An antibody Fv against NrdH-redoxin

The starting design was an antibody Fv set against NrdH-redoxin from Bacillaceae, with both chains resting on a surface made largely of loops and helices.

Target: MDKEITLYGSDSCIYCSRAKEWLEKHQLEFIYKDISDETNMKEFDGYNVFGVPLAVIENKETNEVTMLNGFSPNKYEKEFL

Starting design: VH: EVQLQQSGAELVKPGASVKLSCTASGFTLTDYWMHWVKQRPEKGLEWIGRIDVKHGYPKYDPKFQDKATITADTSSNTAYLQLSSLTSEDTAVYYCAGGTNTGFVYWGQGTTLTVSS VL: DIQMTQSPASLSASVGETVTITCRASGNIDDDVAWYQQKQGKSPQLLVYNTDELADGVPSRFSGSGSGTQYSLKINSLQPEDFGSYYCQHLFLLPLTFGGGTKLEIK

Backbone model:
Amino acid sequence: MDKEITLYGSDSCIYCSRAKEWLEKHQLEFIYKDISDETNMKEFDGYNVFGVPLAVIENKETNEVTMLNGFSPNKYEKEFL
Amino acid sequence: EVQLQQSGAELVKPGASVKLSCTASGFTLTDYWMHWVKQRPEKGLEWIGRIDVKHGYPKYDPKFQDKATITADTSSNTAYLQLSSLTSEDTAVYYCAGGTNTGFVYWGQGTTLTVSS
Amino acid sequence: DIQMTQSPASLSASVGETVTITCRASGNIDDDVAWYQQKQGKSPQLLVYNTDELADGVPSRFSGSGSGTQYSLKINSLQPEDFGSYYCQHLFLLPLTFGGGTKLEIK
Repeated sequence: MDKEITLYGSDSCIYCSRAKEWLEKHQLEFIYKDISDETNMKEFDGYNVFGVPLAVIENKETNEVTMLNGFSPNKYEKEFL
Repeated sequence: EVQLQQSGAELVKPGASVKLSCTASGFTLTDYWMHWVKQRPEKGLEWIGRIDVKHGYPKYDPKFQDKATITADTSSNTAYLQLSSLTSEDTAVYYCAGGTNTGFVYWGQGTTLTVSS
Repeated sequence: DIQMTQSPASLSASVGETVTITCRASGNIDDDVAWYQQKQGKSPQLLVYNTDELADGVPSRFSGSGSGTQYSLKINSLQPEDFGSYYCQHLFLLPLTFGGGTKLEIK
């Protein structure tokens, strides 16, 4: 099943870099949104989560939306592999 | 060495305002999201809010939204908690804490606020 | 808001015993659970994050576990320095909330 992945993050955030590297290593396409941009910050704020990185995953067949807050290899493996 | 150093104890009267400070050393405050936590013995730990220091954007627990103002000054590497319209319910120890992905890794030593008529 | 219901509120145990403290979340928290230790008169210190990951420098006698809405902190072979208060916290949706705490006392 195809998933649409949007990753909200910041250029000074080491866990955001790790999340990007993990997705790239596993050949998963994603949209990166840097929260230094005001539009991206407003979108991120609307999810009302702890902080970055935030992965927002939409299942294109069911329209279910899942959020992964923070980066953890275990969480990412459970969601994507 | 990484430290969060908080301002000293405060004794204030009801109705006043107070501004507590939390200065980072050994790291740059903009690399973390800074949180404020209230502790009273009978109430445990209560999250007040946090600020994204790099972008200057605070978020609060709604029950503190009219009580607390969180700011930061990147030039002095300091975060602030201002509490207004003080009452005896505001008597507590206040902690600043730094976190990113993994919970609150760094904690200040706490500032005791006593509100007494 | 998501609430964390922590139990027990207090616990007496002897050095060498194994204890377990639990937290129940009132909603989904995506395993974003941290545990803190607070000794009398001191700041809290992070023990566990992401449910089961130990913070740097935390002894392996501490372990976290759980999923869904049920989470636990286990302390194997209690040492004298382990007595104090323990708090769980979720770090998922704002506002962040802590459990009510567990005071662990020497028997």

Numbering is sequential along each chain; binder residues are marked heavy or light, and all others belong to the target. Heavy H35, light L91 and light L96 surrounded target F50, while heavy W33 lay against F44, G51 and V52. Salt bridges to D45 and K75 supplemented these contacts. Every structure and binding effect described here came from computation, not experiment.

The first mutant combined heavy H55M and light L94P. The histidine had rested on I35 and S36, and the leucine had touched N48 and V49, hydrogen bonding to N48 through its backbone. The mutant was predicted to bind far less avidly than the parent sequence, meaning the best design so far. The methionine moved to M41, and the N48 bonds vanished. Proline's lack of a backbone NH may have mattered, although neither replacement was tested alone.

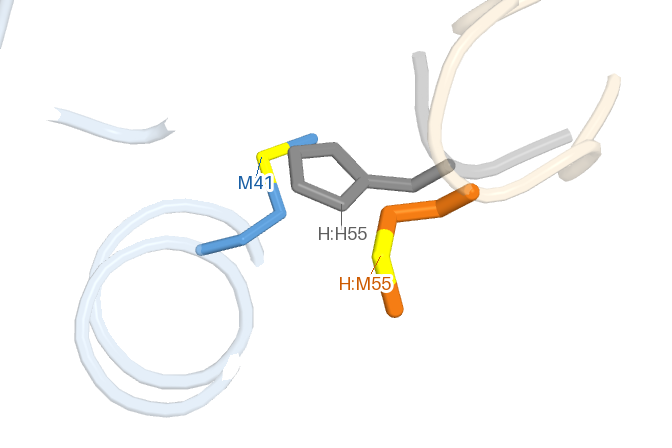
Heavy H55M near target M41, with the old binder laid onto the new pose, the old side chain gray, the new one orange and the target blue. Throughout, dashed lines are the polar contacts of just the one model drawn; the text counts only contacts that most of the models share.

Light N50Q lengthened a side chain that had grazed F71, S72 and K75. In predicted binding, the mutant was on par with the parent sequence and was not retained. The glutamine reached S72 and hydrogen bonded to K75, gains perhaps offset by the cost of ordering a longer side chain.

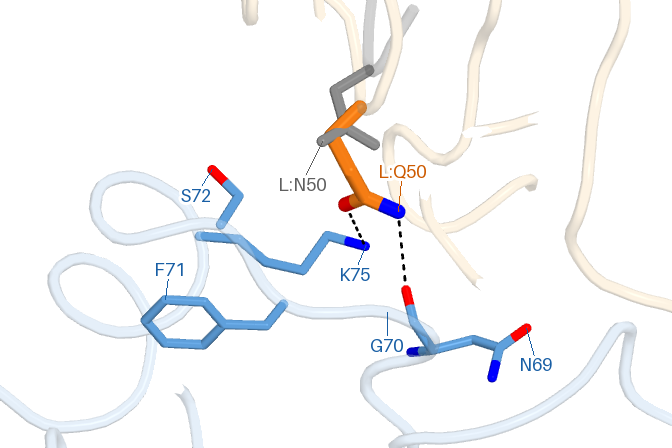
Light N50Q beside target F71, S72 and K75.

Heavy K59Y replaced a lysine that had formed a salt bridge with D45. The calculation suggested much poorer binding. The tyrosine only brushed N48, so the loss of a flexible, positive partner for D45 was the likely cause.

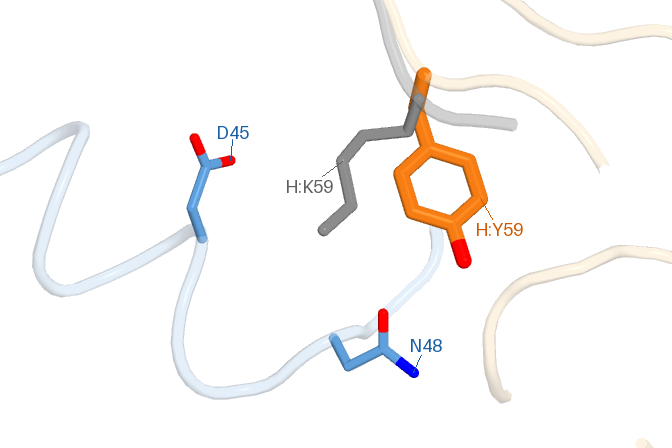
Heavy K59Y with target D45 and N48.

Light D30N and light D32S neutralized two aspartates that had both paired with K75. The mutant showed a computed gain in affinity and became the parent sequence. Both positions still hydrogen bonded to K75, and the asparagine added bonds to the backbone of M67 and N69. An amide can donate hydrogen bonds where a carboxylate cannot, and neutral groups shed water more easily, so either replacement could have helped.

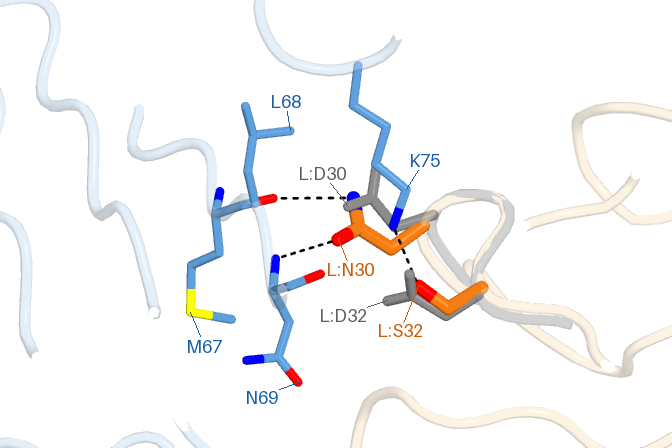
Light D30N and light D32S near target M67, N69 and K75.

Heavy N101D and heavy T102I altered two neighbors of Y15; the asparagine had also touched G70 and bonded to the F71 backbone. With both present, affinity was expected to hold steady, and the parent sequence stayed. The aspartate turned to C13 and the Y15 backbone, while the isoleucine remained on Y15, apparently an even exchange.

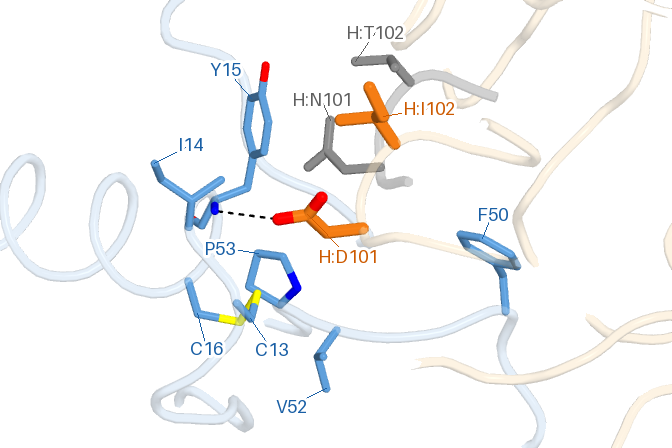
Heavy N101D and heavy T102I near target C13 and Y15.

Heavy T100D placed a charge where threonine had scarcely reached F50. The mutant was predicted to bind about as avidly as the parent sequence and was set aside. The aspartate was similarly aloof, suggesting that little depended on this side chain.

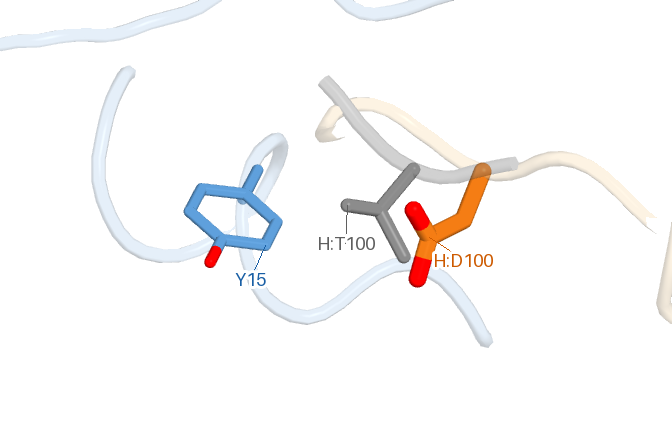
Heavy T100D with target Y15.

Heavy Y57K and light L94V replaced a ring lying on M41 and a leucine touching N48 and V49. In modelled binding, the pair was inferior to the parent sequence. The lysine hardly met M41, and the valine kept the backbone bonds to N48 but lost V49. Reduced nonpolar contact at either site could have been responsible.

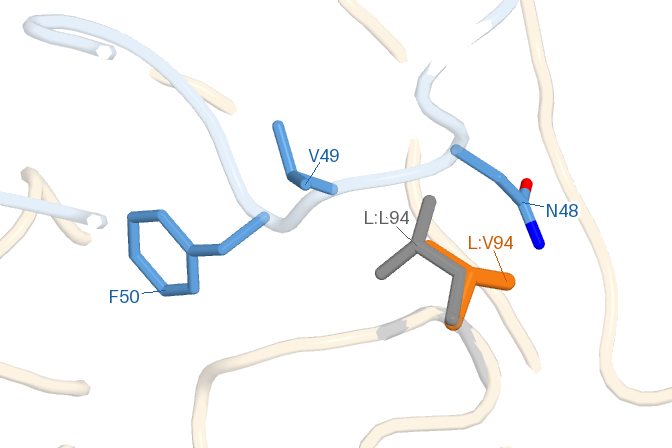
Light L94V beside target N48, V49 and F50.

Heavy Y57D removed the same ring from M41, while light L93G removed a leucine lying loosely against Y47, N48, V49 and M67. The calculation pointed to much poorer binding. The aspartate sat near the like charge of D45, and heavy H55 left I35 and S36. Repulsion was a plausible contributor, as was loosening of the light-chain loop by glycine.

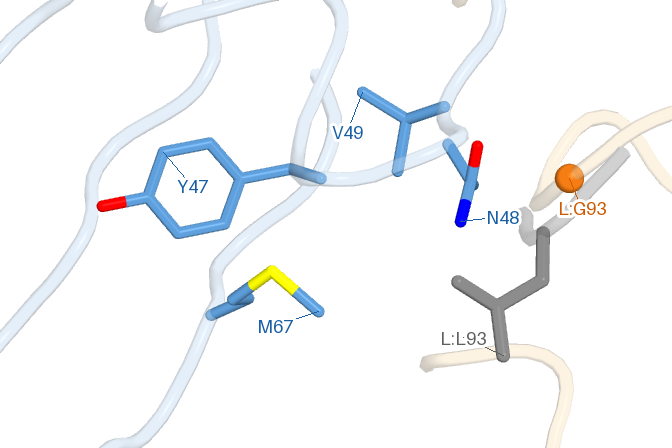
Light L93G near target Y47, N48, V49 and M67.

Heavy D52W enlarged a residue touching M41, and light F92R replaced a phenylalanine that had covered V49, M67 and N69. The mutant showed a predicted loss in affinity. The tryptophan added contact with I35, but the arginine gave up the ring's packing and a backbone bond to F50, which probably outweighed that addition.

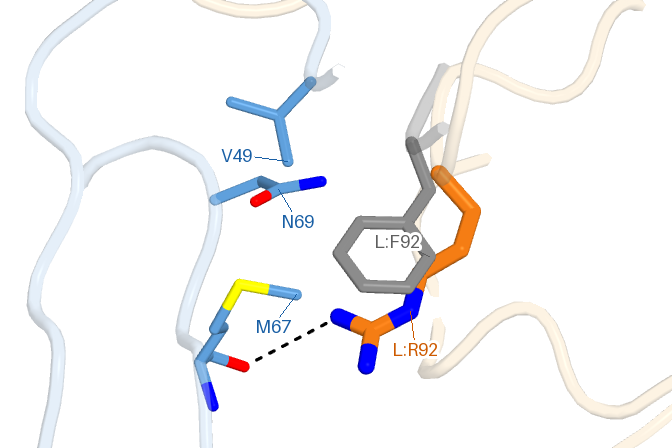
Light F92R with target V49, M67 and N69.

Light S32P replaced the serine that had hydrogen bonded to K75. With proline there, affinity was expected to fall sharply. That bond disappeared, as did those from light N30 to N69 and K75, suggesting that proline had disturbed the loop as well as removing a hydroxyl.

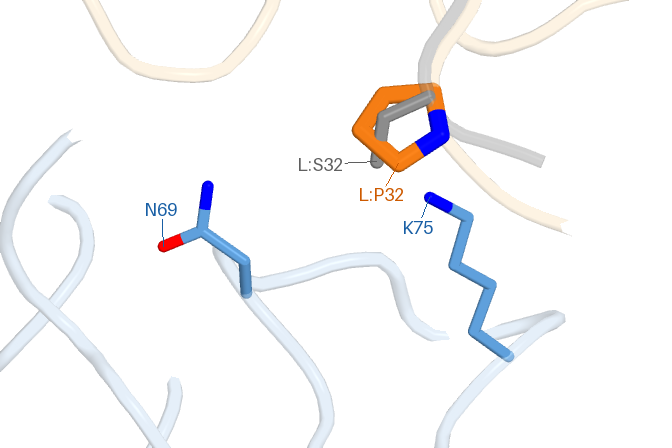
Light S32P near target N69 and K75.

Heavy H55F and heavy K59G changed the histidine on I35 and S36 and the lysine linked to D45 and N48. The mutant was predicted to bind less avidly than the parent sequence. The phenylalanine kept the histidine's contacts, whereas the glycine made no lasting ones. As with heavy K59Y, the missing lysine seemed the likelier liability.

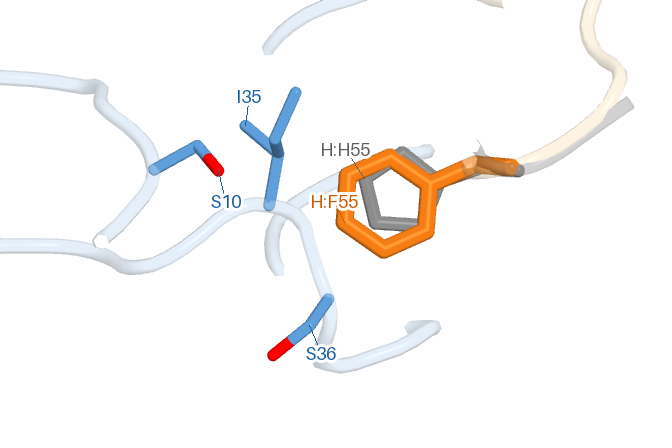
Heavy H55F beside target S10, I35 and S36.

Heavy N101L and light F92D replaced the asparagine bonded to the F71 backbone and the ring covering V49, M67 and N69. In computed binding, the pair was far inferior to the parent sequence. The leucine traded the hydrogen bond for contacts with F50, V52 and P53, and the aspartate retained only its backbone bond to F50. Charge again appeared a poor substitute for light F92, though the heavy replacement may have shared the blame.

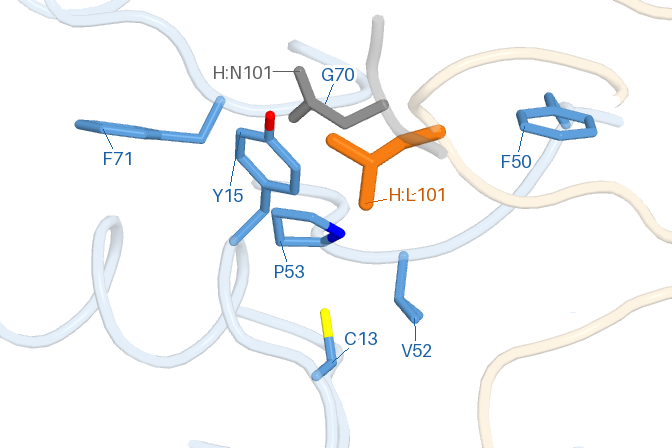
Heavy N101L among target Y15, F50, V52, P53, G70 and F71.

Heavy G99E added a side chain where glycine had just skimmed F50. The calculation suggested essentially unchanged binding, and the parent sequence was kept. The glutamate lay against F50, and heavy R50 gained bonds to the target backbone, but placing a charge beside a nonpolar ring may have cancelled the benefit.

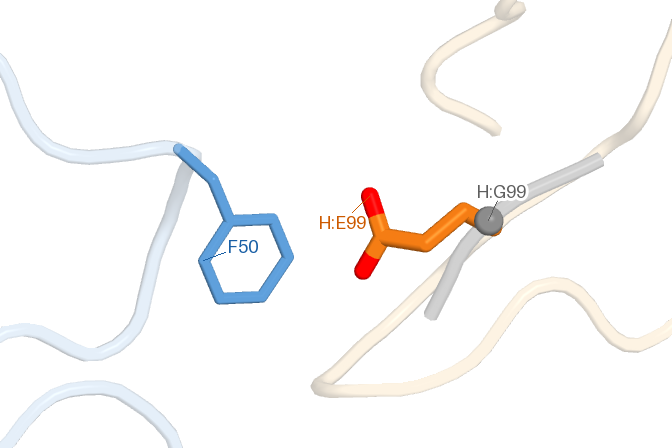
Heavy G99E with target F50.

Heavy H55F was next made alone, again replacing the histidine on I35 and S36. The mutant showed a predicted gain in affinity and became the parent sequence. The ring now spanned S36, D37, E38 and M41, and heavy W33 gained I35 and M41. Broader packing presumably outweighed the loss of the heavy K59 salt bridge and the heavy N101 bond to F71. The result also implicated heavy K59G in the earlier double mutant, while suggesting that the lysine offered more than its salt bridge.

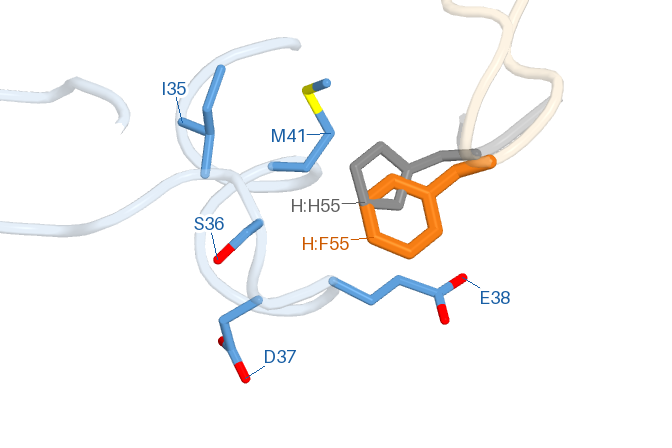
Heavy H55F near target I35, S36, D37, E38 and M41, with the old binder laid onto the new pose.

Light N50Q was then paired with light L91V. In this parent sequence the asparagine had bonded to the F71 backbone, and the leucine had touched F50 and made a backbone bond to N69. With both replacements, affinity was expected to rise, and both were kept. The valine preserved the leucine's contacts, while the glutamine lay on F71 and S72 and bonded to K75 and the N69 backbone. Heavy N101 also regained its bond to F71. Since light N50Q alone had earlier made little difference, the gain could have come from the valine or from the glutamine's altered surroundings.

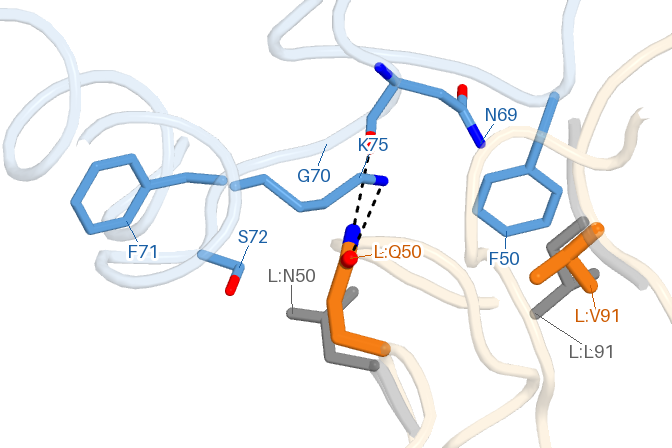
Light N50Q and light L91V with target F50, N69, F71, S72 and K75.

That mutant was the best overall and was predicted to bind far better than the starting design, with a confidently modelled interface. It carried heavy H55F and light D30N, D32S, N50Q and L91V.

Final design: VH: EVQLQQSGAELVKPGASVKLSCTASGFTLTDYWMHWVKQRPEKGLEWIGRIDVKFGYPKYDPKFQDKATITADTSSNTAYLQLSSLTSEDTAVYYCAGGTNTGFVYWGQGTTLTVSS VL: DIQMTQSPASLSASVGETVTITCRASGNINDSVAWYQQKQGKSPQLLVYQTDELADGVPSRFSGSGSGTQYSLKINSLQPEDFGSYYCQHVFLLPLTFGGGTKLEIK

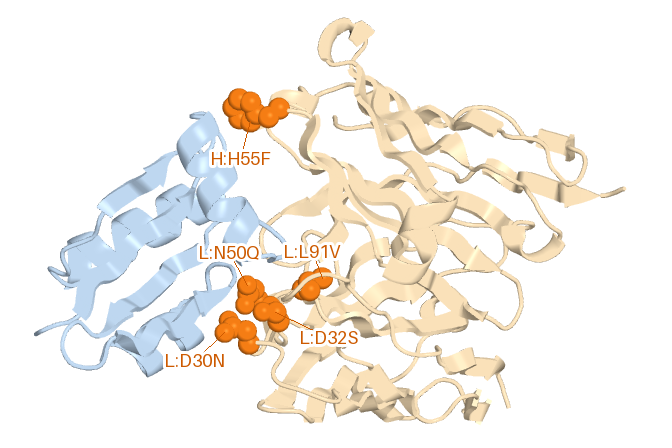
The final complex, with the target pale blue, the binder pale orange and side chains that differ from the start as orange spheres.

The predictions favored a binder that enclosed target F50 with heavy H35 and nonpolar side chains at heavy 104, light 91 and light 96. Around this core they favored aromatic rings: heavy W33, F55 and Y57 near target M41, and light F92 over target V49, M67 and N69. The preferred polar groups were lysine at heavy 59, facing D45 and N48, and neutral hydrogen-bonding side chains at light 30, 32 and 50, facing N69 and K75. Leucine at light 94 supplied both backbone bonds to N48 and contact with V49. The clearest things to avoid were proline at light 32 and loss of heavy K59. On the weaker evidence of paired replacements, the predictions also disfavored charge at heavy 57 or light 92, and proline or valine at light 94.